Interviewer: How does a nanobody grip a site that mixes an exposed strand, greasy side chains and charges of both signs? That is the problem posed by the protein-export protein SecB from Alphaproteobacteria.

The target sequence is: MSKGKKGKKTTDTVNQQSDAAQGGLFSSEAIAGDPASENATERRVISNIQYVKDLSFENPNSPISLRPSNEQPRIEVTVNINAQRLQGETFEVALQALVSAKFQEKTAFLVDLTYAGVFTLEQIPDEEREAILLVYCPTLLFPFVRRIISDTTRDGGFPPLMVDPIDFSNLYQSRKRQNRQEVA

The starting nanobody is: QVQLVESGGGLVQAGGSLRLSCAASRRTSDFAAMAWFRQAPGKEREFVAKISRLSDSTTYGDSVKGRFTISRDNAEYLVYLQMDSLKPEDTAVYYCAATKWYRLNGGDDEYEYWGQGTQVTVSS

In silico complex, binder last:
């Protein structure tokens, strides 16, 4: 399966061990032991390239917005995902983060970041594809989104904003549960 | 550029049926969700139905649940709204809408693409 790999059979409960954030998912759904058929490492998500698709930062009330203040700004973060097939089992997954910071009713800053990666899914069953694209891939992208927002807000003259951690698995399951209830 | 075009509107008697279509300039599988909205004269736009690529699920507004069915074409360019047991209260302009984004937090879906609308009139 993996070309150029040596000793794929030496240690393998690998279908149940993964160095990815979703290791439990792969190990619980992975197949024990099979080479075309028996290789625990046959399921793979390859991260080919990552990039900023779009970044907008606005500081519309500068320099007034940058004056020292005892007042904490109100921060709102909205997260959106787009997954689009490029060819075969290769997809672009884009993570959009919309950040609004306001002092009472006046805007301090706005960030609109779309950060994307191109991923190839190998040996991923059709029924698992959605979770890989909407949970696993965004989980891989999010640390870079957080860093870019922190750097951008700092360069804007504000204290660096660290967006809180996001549990994409929890959000996905909650949204999926809500949709199923509406259909029923 | 995404274009959505509705068709299938018209005049129908109460209790009748009508099927609306929304033709998209891109495959419907390229959207995270597609929806139907309606607006009667003097009223605010009302959610009617949504079909989501996530779990391939459907959602309906309370006023149409059990009477309307949203579906999409296997060719992936069309979304339908089958309207059965029509009432005069269903008279409105019906709009097709679409979004590329799966919104995981922050509330209801927002749609960035809209059609021009098709008139449905239900006579008593």
């Amino acid at each position: 399966m993996s070309k150029g790999k040596k000793g794929k059979k030496t240690t393998d409960t690998v279908n149940q061990q993964s160095d990815a954030a979703q290791g439990g998912l792969f190990s619980s759904e992975a197949i024990a032991g099979d080479p075309a058929s028996e290789n625990a490492t046959e399921r793979r998500v390859i991260s080919n390239i990552q990039y900023v698709k779009d970044l907008s930062f606005e500081n519309p009330n500068s320099p007034i917005s940058l004056r020292p203040s005892n007042e904490q700004p109100r921060i709102e973060v909205t997260v959106n995902i787009n997954a689009q097939r490029l060819q075969g089992e290769t997809f672009e997954v884009a993570l959009q983060a919309l950040v609004s910071a306001k002092f009472q009713e006046k805007t301090a800053f706005l960030v609109d970041l779309t950060y994307a990666g191109v991923f190839t899914l190998e040996q991923i069953p059709d029924e698992e594809r959605e979770a890989i694209l909407l949970v696993y891939c965004p989980t891989l992208l999010f640390p870079f989104v957080r860093r870019i927002i922190s750097d951008t807000t700092r360069d804007g003259g504000f204290p660096p904003l660290m967006v809180d951690p996001i549990d994409f698995s929890n959000l996905y399951q909650s949204r999926k549960r809500q949709n199923r209830q509406e259909v029923a | 550029q995404v274009q959505l075009v509705e068709s299938g509107g018209g005049l129908v008697q109460a209790g009748g049926s009508l099927r609306l279509s929304c033709a998209a300039s891109r495959r419907t599988s390229d959207f995270a969700a597609m929806a139907w909205f309606r607006q009667a004269p003097g009223k605010e736009r009302e959610f009617v139905a949504k079909i989501s690529r996530l779990s391939d699920s459907t959602t309906y507004g309370d006023s149409v649940k059990g009477r309307f069915t949203i579906s999409r074409d296997n060719a992936e360019y069309l979304v339908y709204l089958q309207m059965d047991s029509l009432k005069p209260e269903d008279t409105a302009v019906y709009y097709c809408a679409a979004t590329k984004w799966y919104r995981l937090n922050g509330g209801d879906d927002e749609y960035e693409y809209w059609g021009q609308g098709t008139q449905v009139t239900v006579s008593s």

Designer: The structures and outcomes here all come from computation, so they are plausible predictions that no measurement has confirmed. Numbering runs sequentially along each chain, without an antibody scheme. At the start, the binder's CDR3 loop pairs its backbone with target strand residues Val79 and Ile81, while CDR2 meets helices bearing Glu130 and Arg175.

Interviewer: Is the Lys50Tyr/Lys100Ser variant a stronger binder than the starting design?

Designer: No, it is predicted to be far weaker. Binder Lys50, in CDR2, sits near the like-charged target Arg175, and Lys100, in CDR3, makes a backbone hydrogen bond to target Asn82. Removing a repulsion sounds helpful, but the variant has no reliable placement on the target, and neither mutation can be blamed alone.

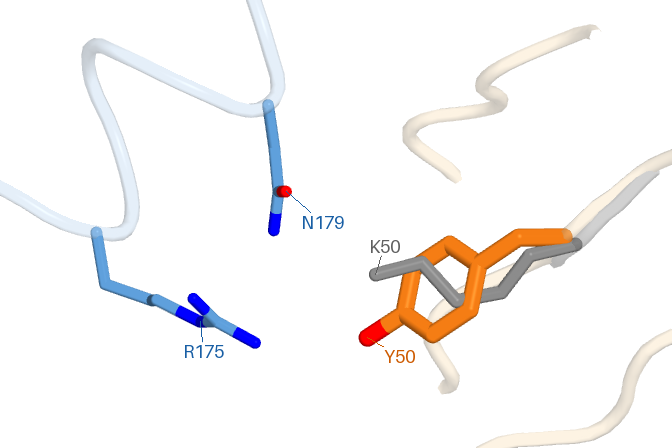
Lys50Tyr laid onto the earlier pose near target Arg175 and Asn179, with the old side chain gray, the new one orange and target residues blue. These views use one predicted model apiece and draw its polar contacts as dashes; the text goes by what most predictions agree on, which may be fewer bonds.

Interviewer: What does Thr59Tyr/Asp109Thr do to the strength of the complex?

Designer: It is predicted to weaken it. Binder Thr59, in CDR2, rests against target Glu182, and Asp109, in CDR3, forms a salt bridge with target Arg175. Threonine cannot supply that charge, and tyrosine adds bulk. Either might matter, but the variant's position is too uncertain to say.

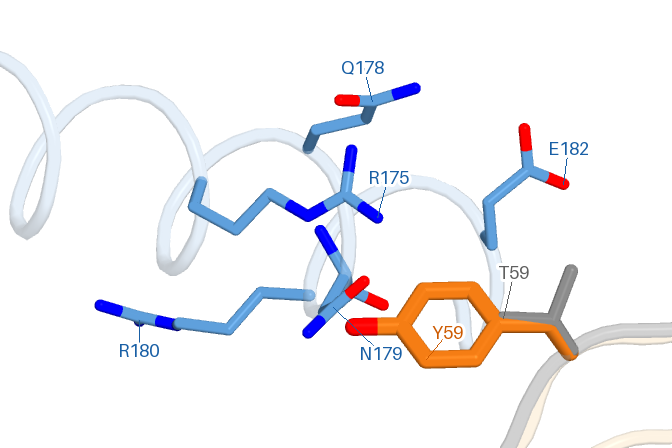
Thr59Tyr laid onto the earlier pose near target Arg175, Asn179 and Glu182.

Interviewer: Does Asp30Ser/Leu104Val undermine what the starting design does well?

Designer: No, in the prediction it builds on it and becomes the best design so far. In CDR1, Asp30 only grazes target Asn82, whereas Ser30 makes a backbone hydrogen bond to it. Val104 keeps leucine's backbone pairing with target Val79 and its contact with Ile81 and Phe168, trading Leu171 for Val79 and Asn80. Valine's branched shape may suit strand pairing, though the mutations share the credit. Binder Ser55 and Arg103 also gain hydrogen bonds to target Glu130 and Asn80, respectively.

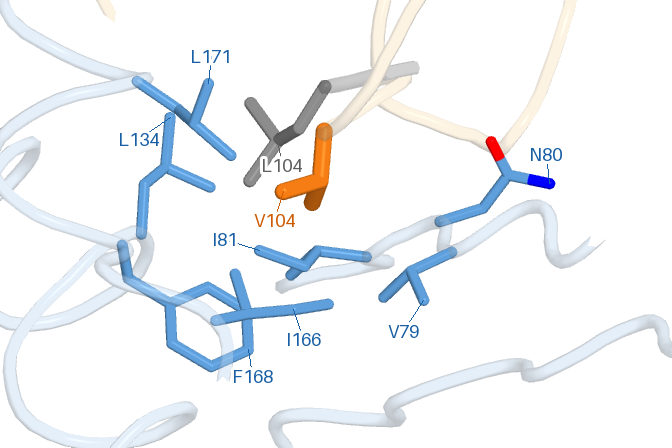
Leu104Val among target Val79, Asn80, Ile81, Phe168 and Leu171.

Interviewer: After Leu54Gly/Tyr102Lys, does binding go down?

Designer: Yes, predicted binding drops sharply. Binder Leu54 lies against target Glu130 and Leu134. Tyr102 pairs its backbone with target Ile81 and contacts Ile81, Leu134 and Arg175. Glycine removes a greasy side chain and lysine would bring positive charge near Arg175, both plausible costs, but no dependable pose emerges.

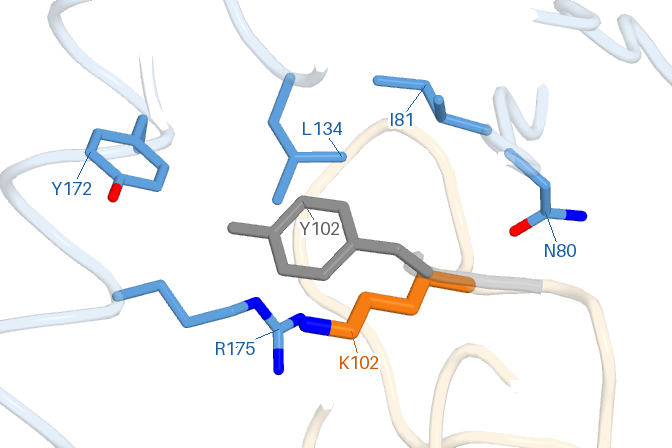
Tyr102Lys laid onto the earlier pose beside target Ile81, Leu134 and Arg175.

Interviewer: Is Arg103Phe worth synthesizing if my goal is tighter binding?

Designer: No, it is expected to bind much worse. Binder Arg103 touches target Thr78, hydrogen-bonds to Asn80 and makes a backbone hydrogen bond to Arg175. Phenylalanine's rigid ring cannot offer arginine's polar interactions, but with no trustworthy placement for the variant, the cause stays open.

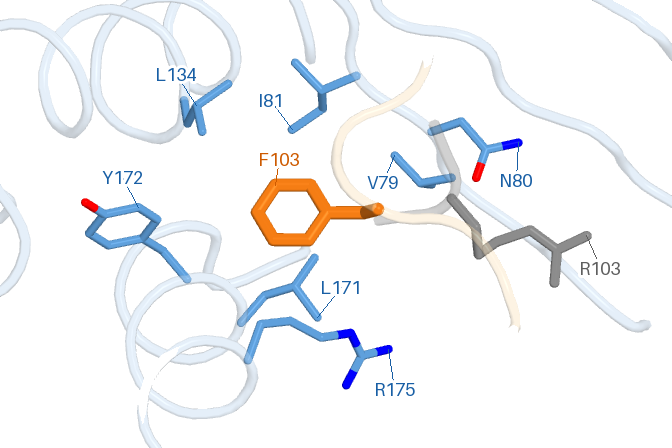
Arg103Phe with target Val79, Asn80 and Arg175.

Interviewer: Is binding impaired by Val104Thr?

Designer: Yes, severely, according to the prediction. Threonine keeps the backbone pairing with target Val79 and even adds a hydrogen bond there, but loses contact with Asn80 and Phe168. Binder Arg103 lets go of target Thr78 and Asn80, and Asn105 loses its bond to Val79. Since threonine is shaped much like valine, the likely trouble is a hydroxyl in greasy surroundings.

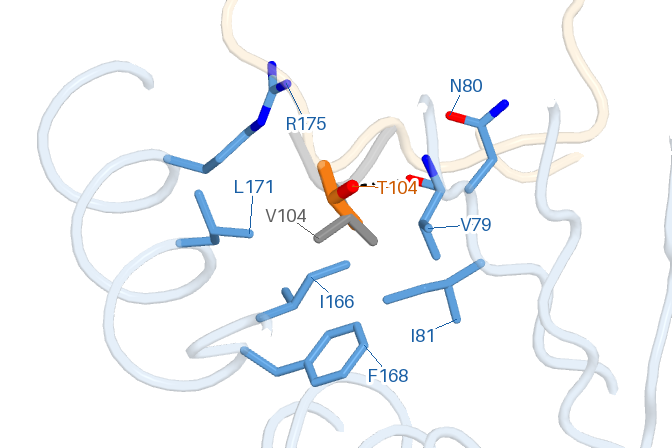
Val104Thr among target Val79, Ile81, Phe168 and Leu171.

Interviewer: Does Thr58Tyr/Tyr102Leu bind more strongly than the best design so far?

Designer: No, it is modelled as weaker. Binder position 58 stays at the fringe, near target Asn179. Leu102 preserves the backbone pairing with target Ile81 but none of tyrosine's packing, so greasiness alone seems insufficient. Despite some new contacts nearby, binder Ser30, Ser55 and Arg103 each lose hydrogen bonding to the target.

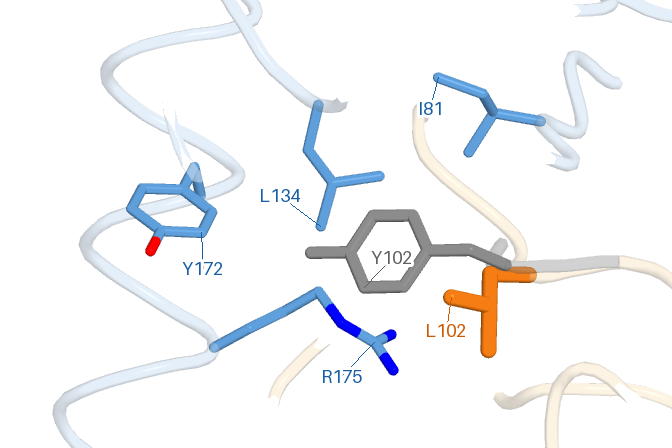
Tyr102Leu beside target Ile81, Leu134 and Arg175.

Interviewer: How does Leu54Arg/Tyr102His affect the strength of the complex?

Designer: It weakens the modelled complex. Binder Arg54 finds no lasting contact where leucine meets target Glu130 and Leu134, even with an opposite charge available. His102 keeps the backbone pairing but packs only against Leu134. The binder shifts, and its Ser30 and Ser55 lose hydrogen bonds. Poorer coverage of the greasy patch may be responsible.

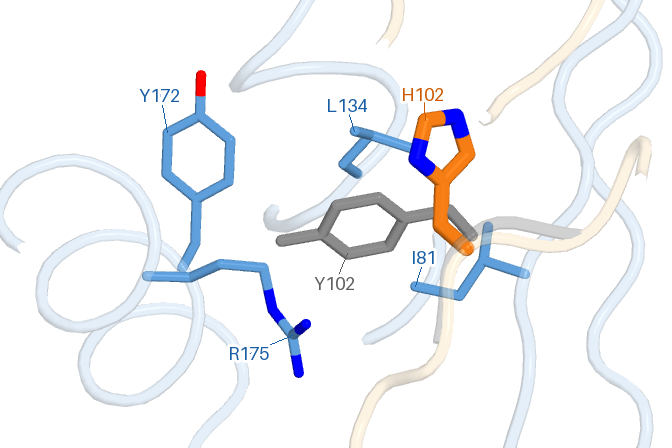
Tyr102His beside target Ile81, Leu134 and Arg175.

Interviewer: Does Ser57Gly/Gly107Ser undermine the best design so far?

Designer: No, it is predicted to keep pace, and is not carried forward. The original binder residues only brush target Asn179 and Arg175, and neither replacement holds a contact. As the pose shifts, binder Val104 and Gly106 gain backbone hydrogen bonds to Arg175, Asp108 forms a salt bridge with it, and the Lys50 repulsion disappears. Binder Arg103 releases target Thr78 and Asn80, so gains and losses may cancel.

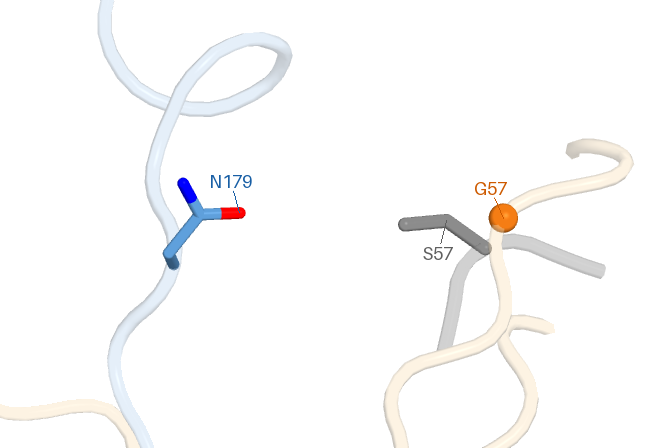
Ser57Gly near target Asn179.

Interviewer: Does binding fall after Ser55Asn?

Designer: Yes, it is computed to fall. Binder Ser55 nestles against target Glu130, hydrogen-bonding through both backbone and side chain. Asparagine hardly reaches it. Both residues are polar, so the fit probably depends on serine's short reach and the placement of its hydroxyl.

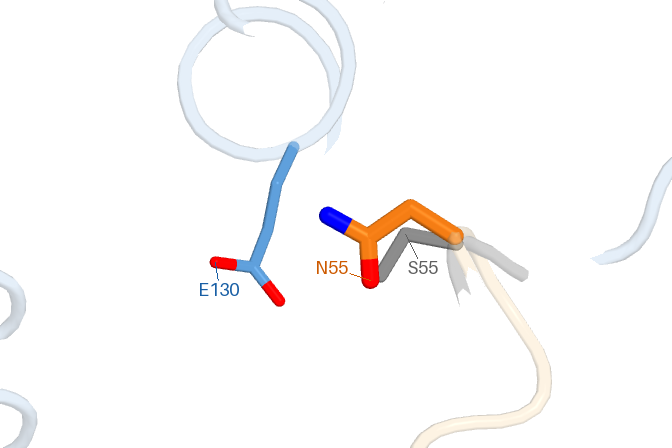
Ser55Asn beside target Glu130, with the old binder laid onto the new pose.

Interviewer: Would Ser30Asp/Tyr102Asp be worth making for tighter binding?

Designer: No, it is predicted to bind worse. Restoring aspartate at binder position 30 forfeits the bond to target Asn82. Asp102 still pairs with the Ile81 backbone but loses tyrosine's packing, and the pose moves. A carboxylate beside target Ile81 and Leu134 is probably costly, though both mutations may contribute.

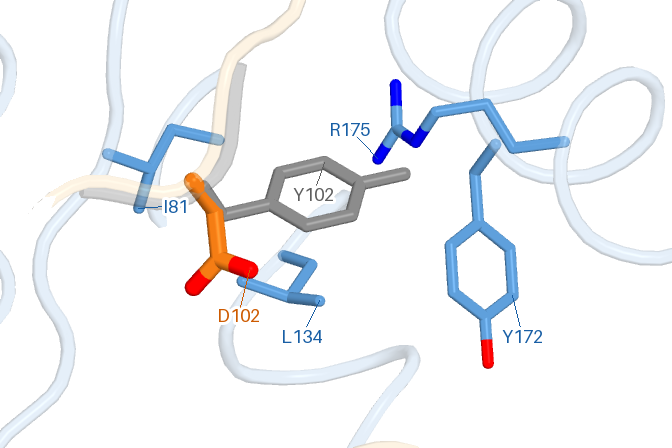
Tyr102Asp beside target Ile81, Leu134 and Arg175.

Interviewer: Does Gly107Pro impair binding?

Designer: Not at all; predicted binding is enhanced, making this the best design so far. Binder Gly107 skims target Arg175, and proline has no stable contact. Binder Asp108 gains a salt bridge with Arg175 and the Lys50 repulsion goes, while Arg103 releases target Thr78 and Asn80. Those changes also accompany Ser57Gly/Gly107Ser without a gain, so proline may add something by stiffening CDR3.

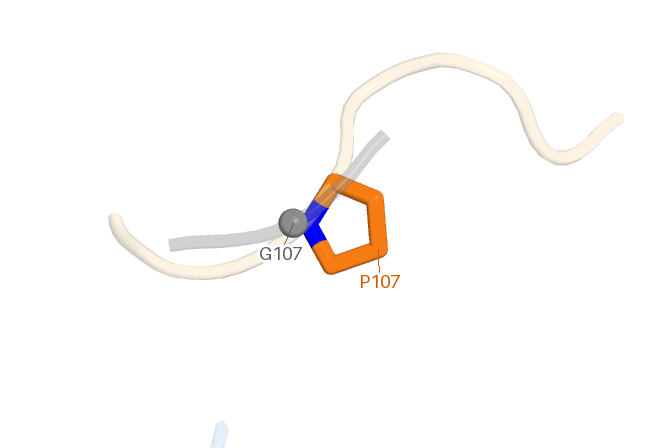
Gly107Pro, with no target residue close enough to be drawn.

Interviewer: Is Ser30Asn/Tyr102Asn a stronger binder than the best design so far?

Designer: No, it is predicted to be about equivalent, so Ser30 and Tyr102 stay. Binder Asn30 keeps the bond to target Asn82 and adds contact with Gln84. Asn102 retains the backbone pairing and the packing against target Ile81 and Leu134, and adds a hydrogen bond to the Ile81 backbone. In this combination, at least, a ring seems dispensable.

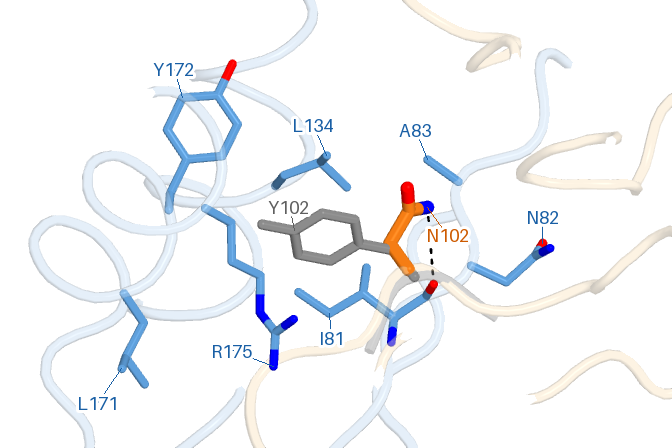
Tyr102Asn beside target Ile81, Asn82 and Leu134.

Interviewer: What does Ser29Val/Arg53Thr do to the complex?

Designer: It is predicted to strengthen it, and becomes the best design so far. Binder Ser29, in CDR1, lightly touches target Gln84 and Arg85, as Arg53, in CDR2, does Ala83. Neither replacement makes a persistent contact, so the contacts do not explain the gain.

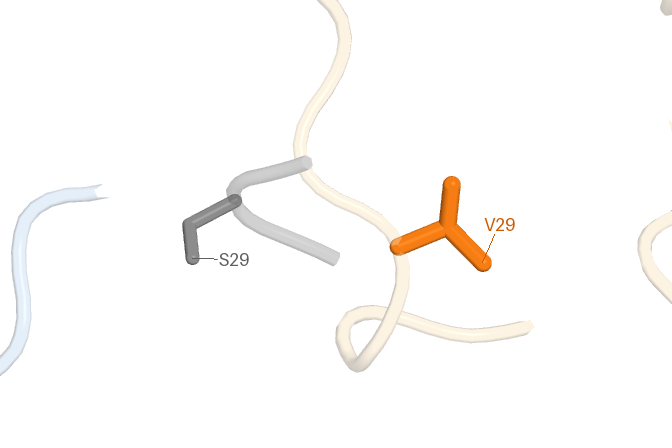
Ser29Val, with the old binder laid onto the new pose and no target residue close enough to be drawn.

Interviewer: Does Tyr102Pro undermine what the best design so far does well?

Designer: Yes, the prediction has it doing so badly. Binder Tyr102 pairs with the target Ile81 backbone and lies against Ile81, Leu134 and Arg175, whereas the proline variant has no credible pose. Proline lacks a backbone amide hydrogen and bends the chain, so it probably breaks the strand pairing that leucine, histidine, aspartate and asparagine all preserve.

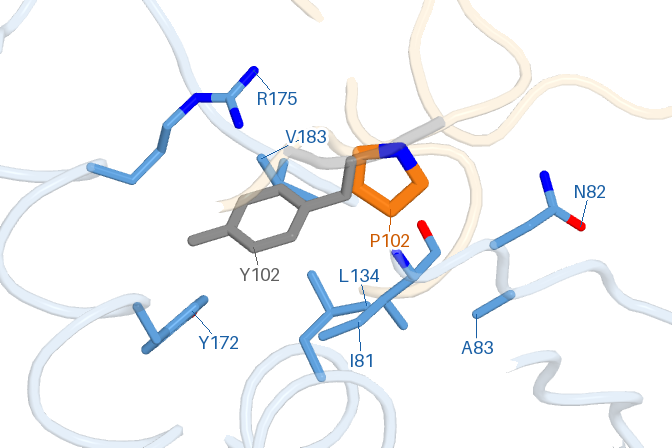
Tyr102Pro with target Ile81, Leu134 and Arg175.

Interviewer: With Lys50Gly/Ser52Asp, does binding go down?

Designer: Yes, it is expected to. Binder Lys50 only skirts target Asn179, and glycine holds no contact. Ser52 hydrogen-bonds to target Glu130, whereas Asp52 sets one negative charge beside another, a plausible cause although not isolated. Binder Val104 and Asp108 also lose contact with target Leu171 and Arg175, respectively.

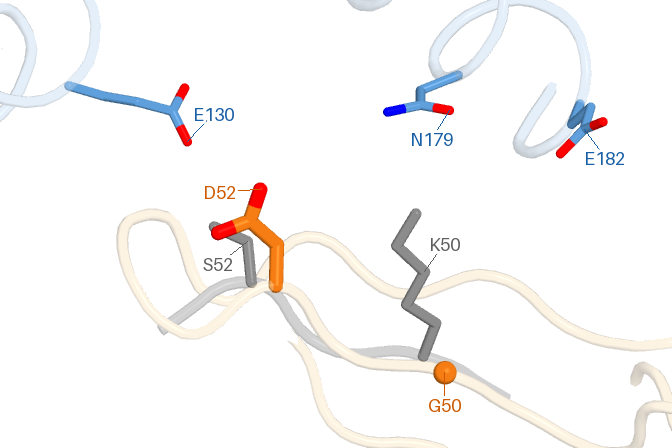
Lys50Gly/Ser52Asp near target Glu130, Asn179 and Glu182.

Interviewer: Which design comes out best overall?

Designer: The one carrying Ser29Val/Asp30Ser/Arg53Thr/Leu104Val/Gly107Pro. It is predicted to bind far better than the start, with a confidently modelled interface.

Its sequence is: QVQLVESGGGLVQAGGSLRLSCAASRRTVSFAAMAWFRQAPGKEREFVAKISTLSDSTTYGDSVKGRFTISRDNAEYLVYLQMDSLKPEDTAVYYCAATKWYRVNGPDDEYEYWGQGTQVTVSS

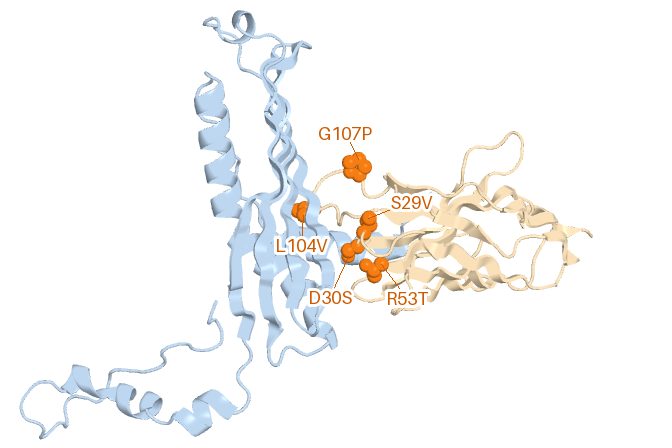
The whole final complex, with the target pale blue, the binder pale orange and the side chains that differ from the start as orange spheres.

Interviewer: So what does this target want from a binder?

Designer: The predictions favor a CDR3 that lies along the target strand, with binder positions 102 and 104 pairing with Ile81 and Val79, supported by Lys100, Trp101 and Asn105. Position 104 suits a nonpolar side chain such as valine, reaching target Phe168 and Leu171. Position 102 suits one that contacts both Ile81 and Leu134, as tyrosine and asparagine do. Binder Arg103, Gly106 and Asp108 gather around target Arg175, with proline favored at 107.

Outside CDR3, they favor small hydroxyl side chains at binder positions 52 and 55 for target Glu130, leucine at 54 against Leu133 and Leu134, and a small neutral residue at 30 by Asn82. They disfavor proline at 102, threonine at 104, phenylalanine at 103 and asparagine at 55. On less direct evidence from paired mutations, they also disfavor a charge at 102 and an acid facing Glu130.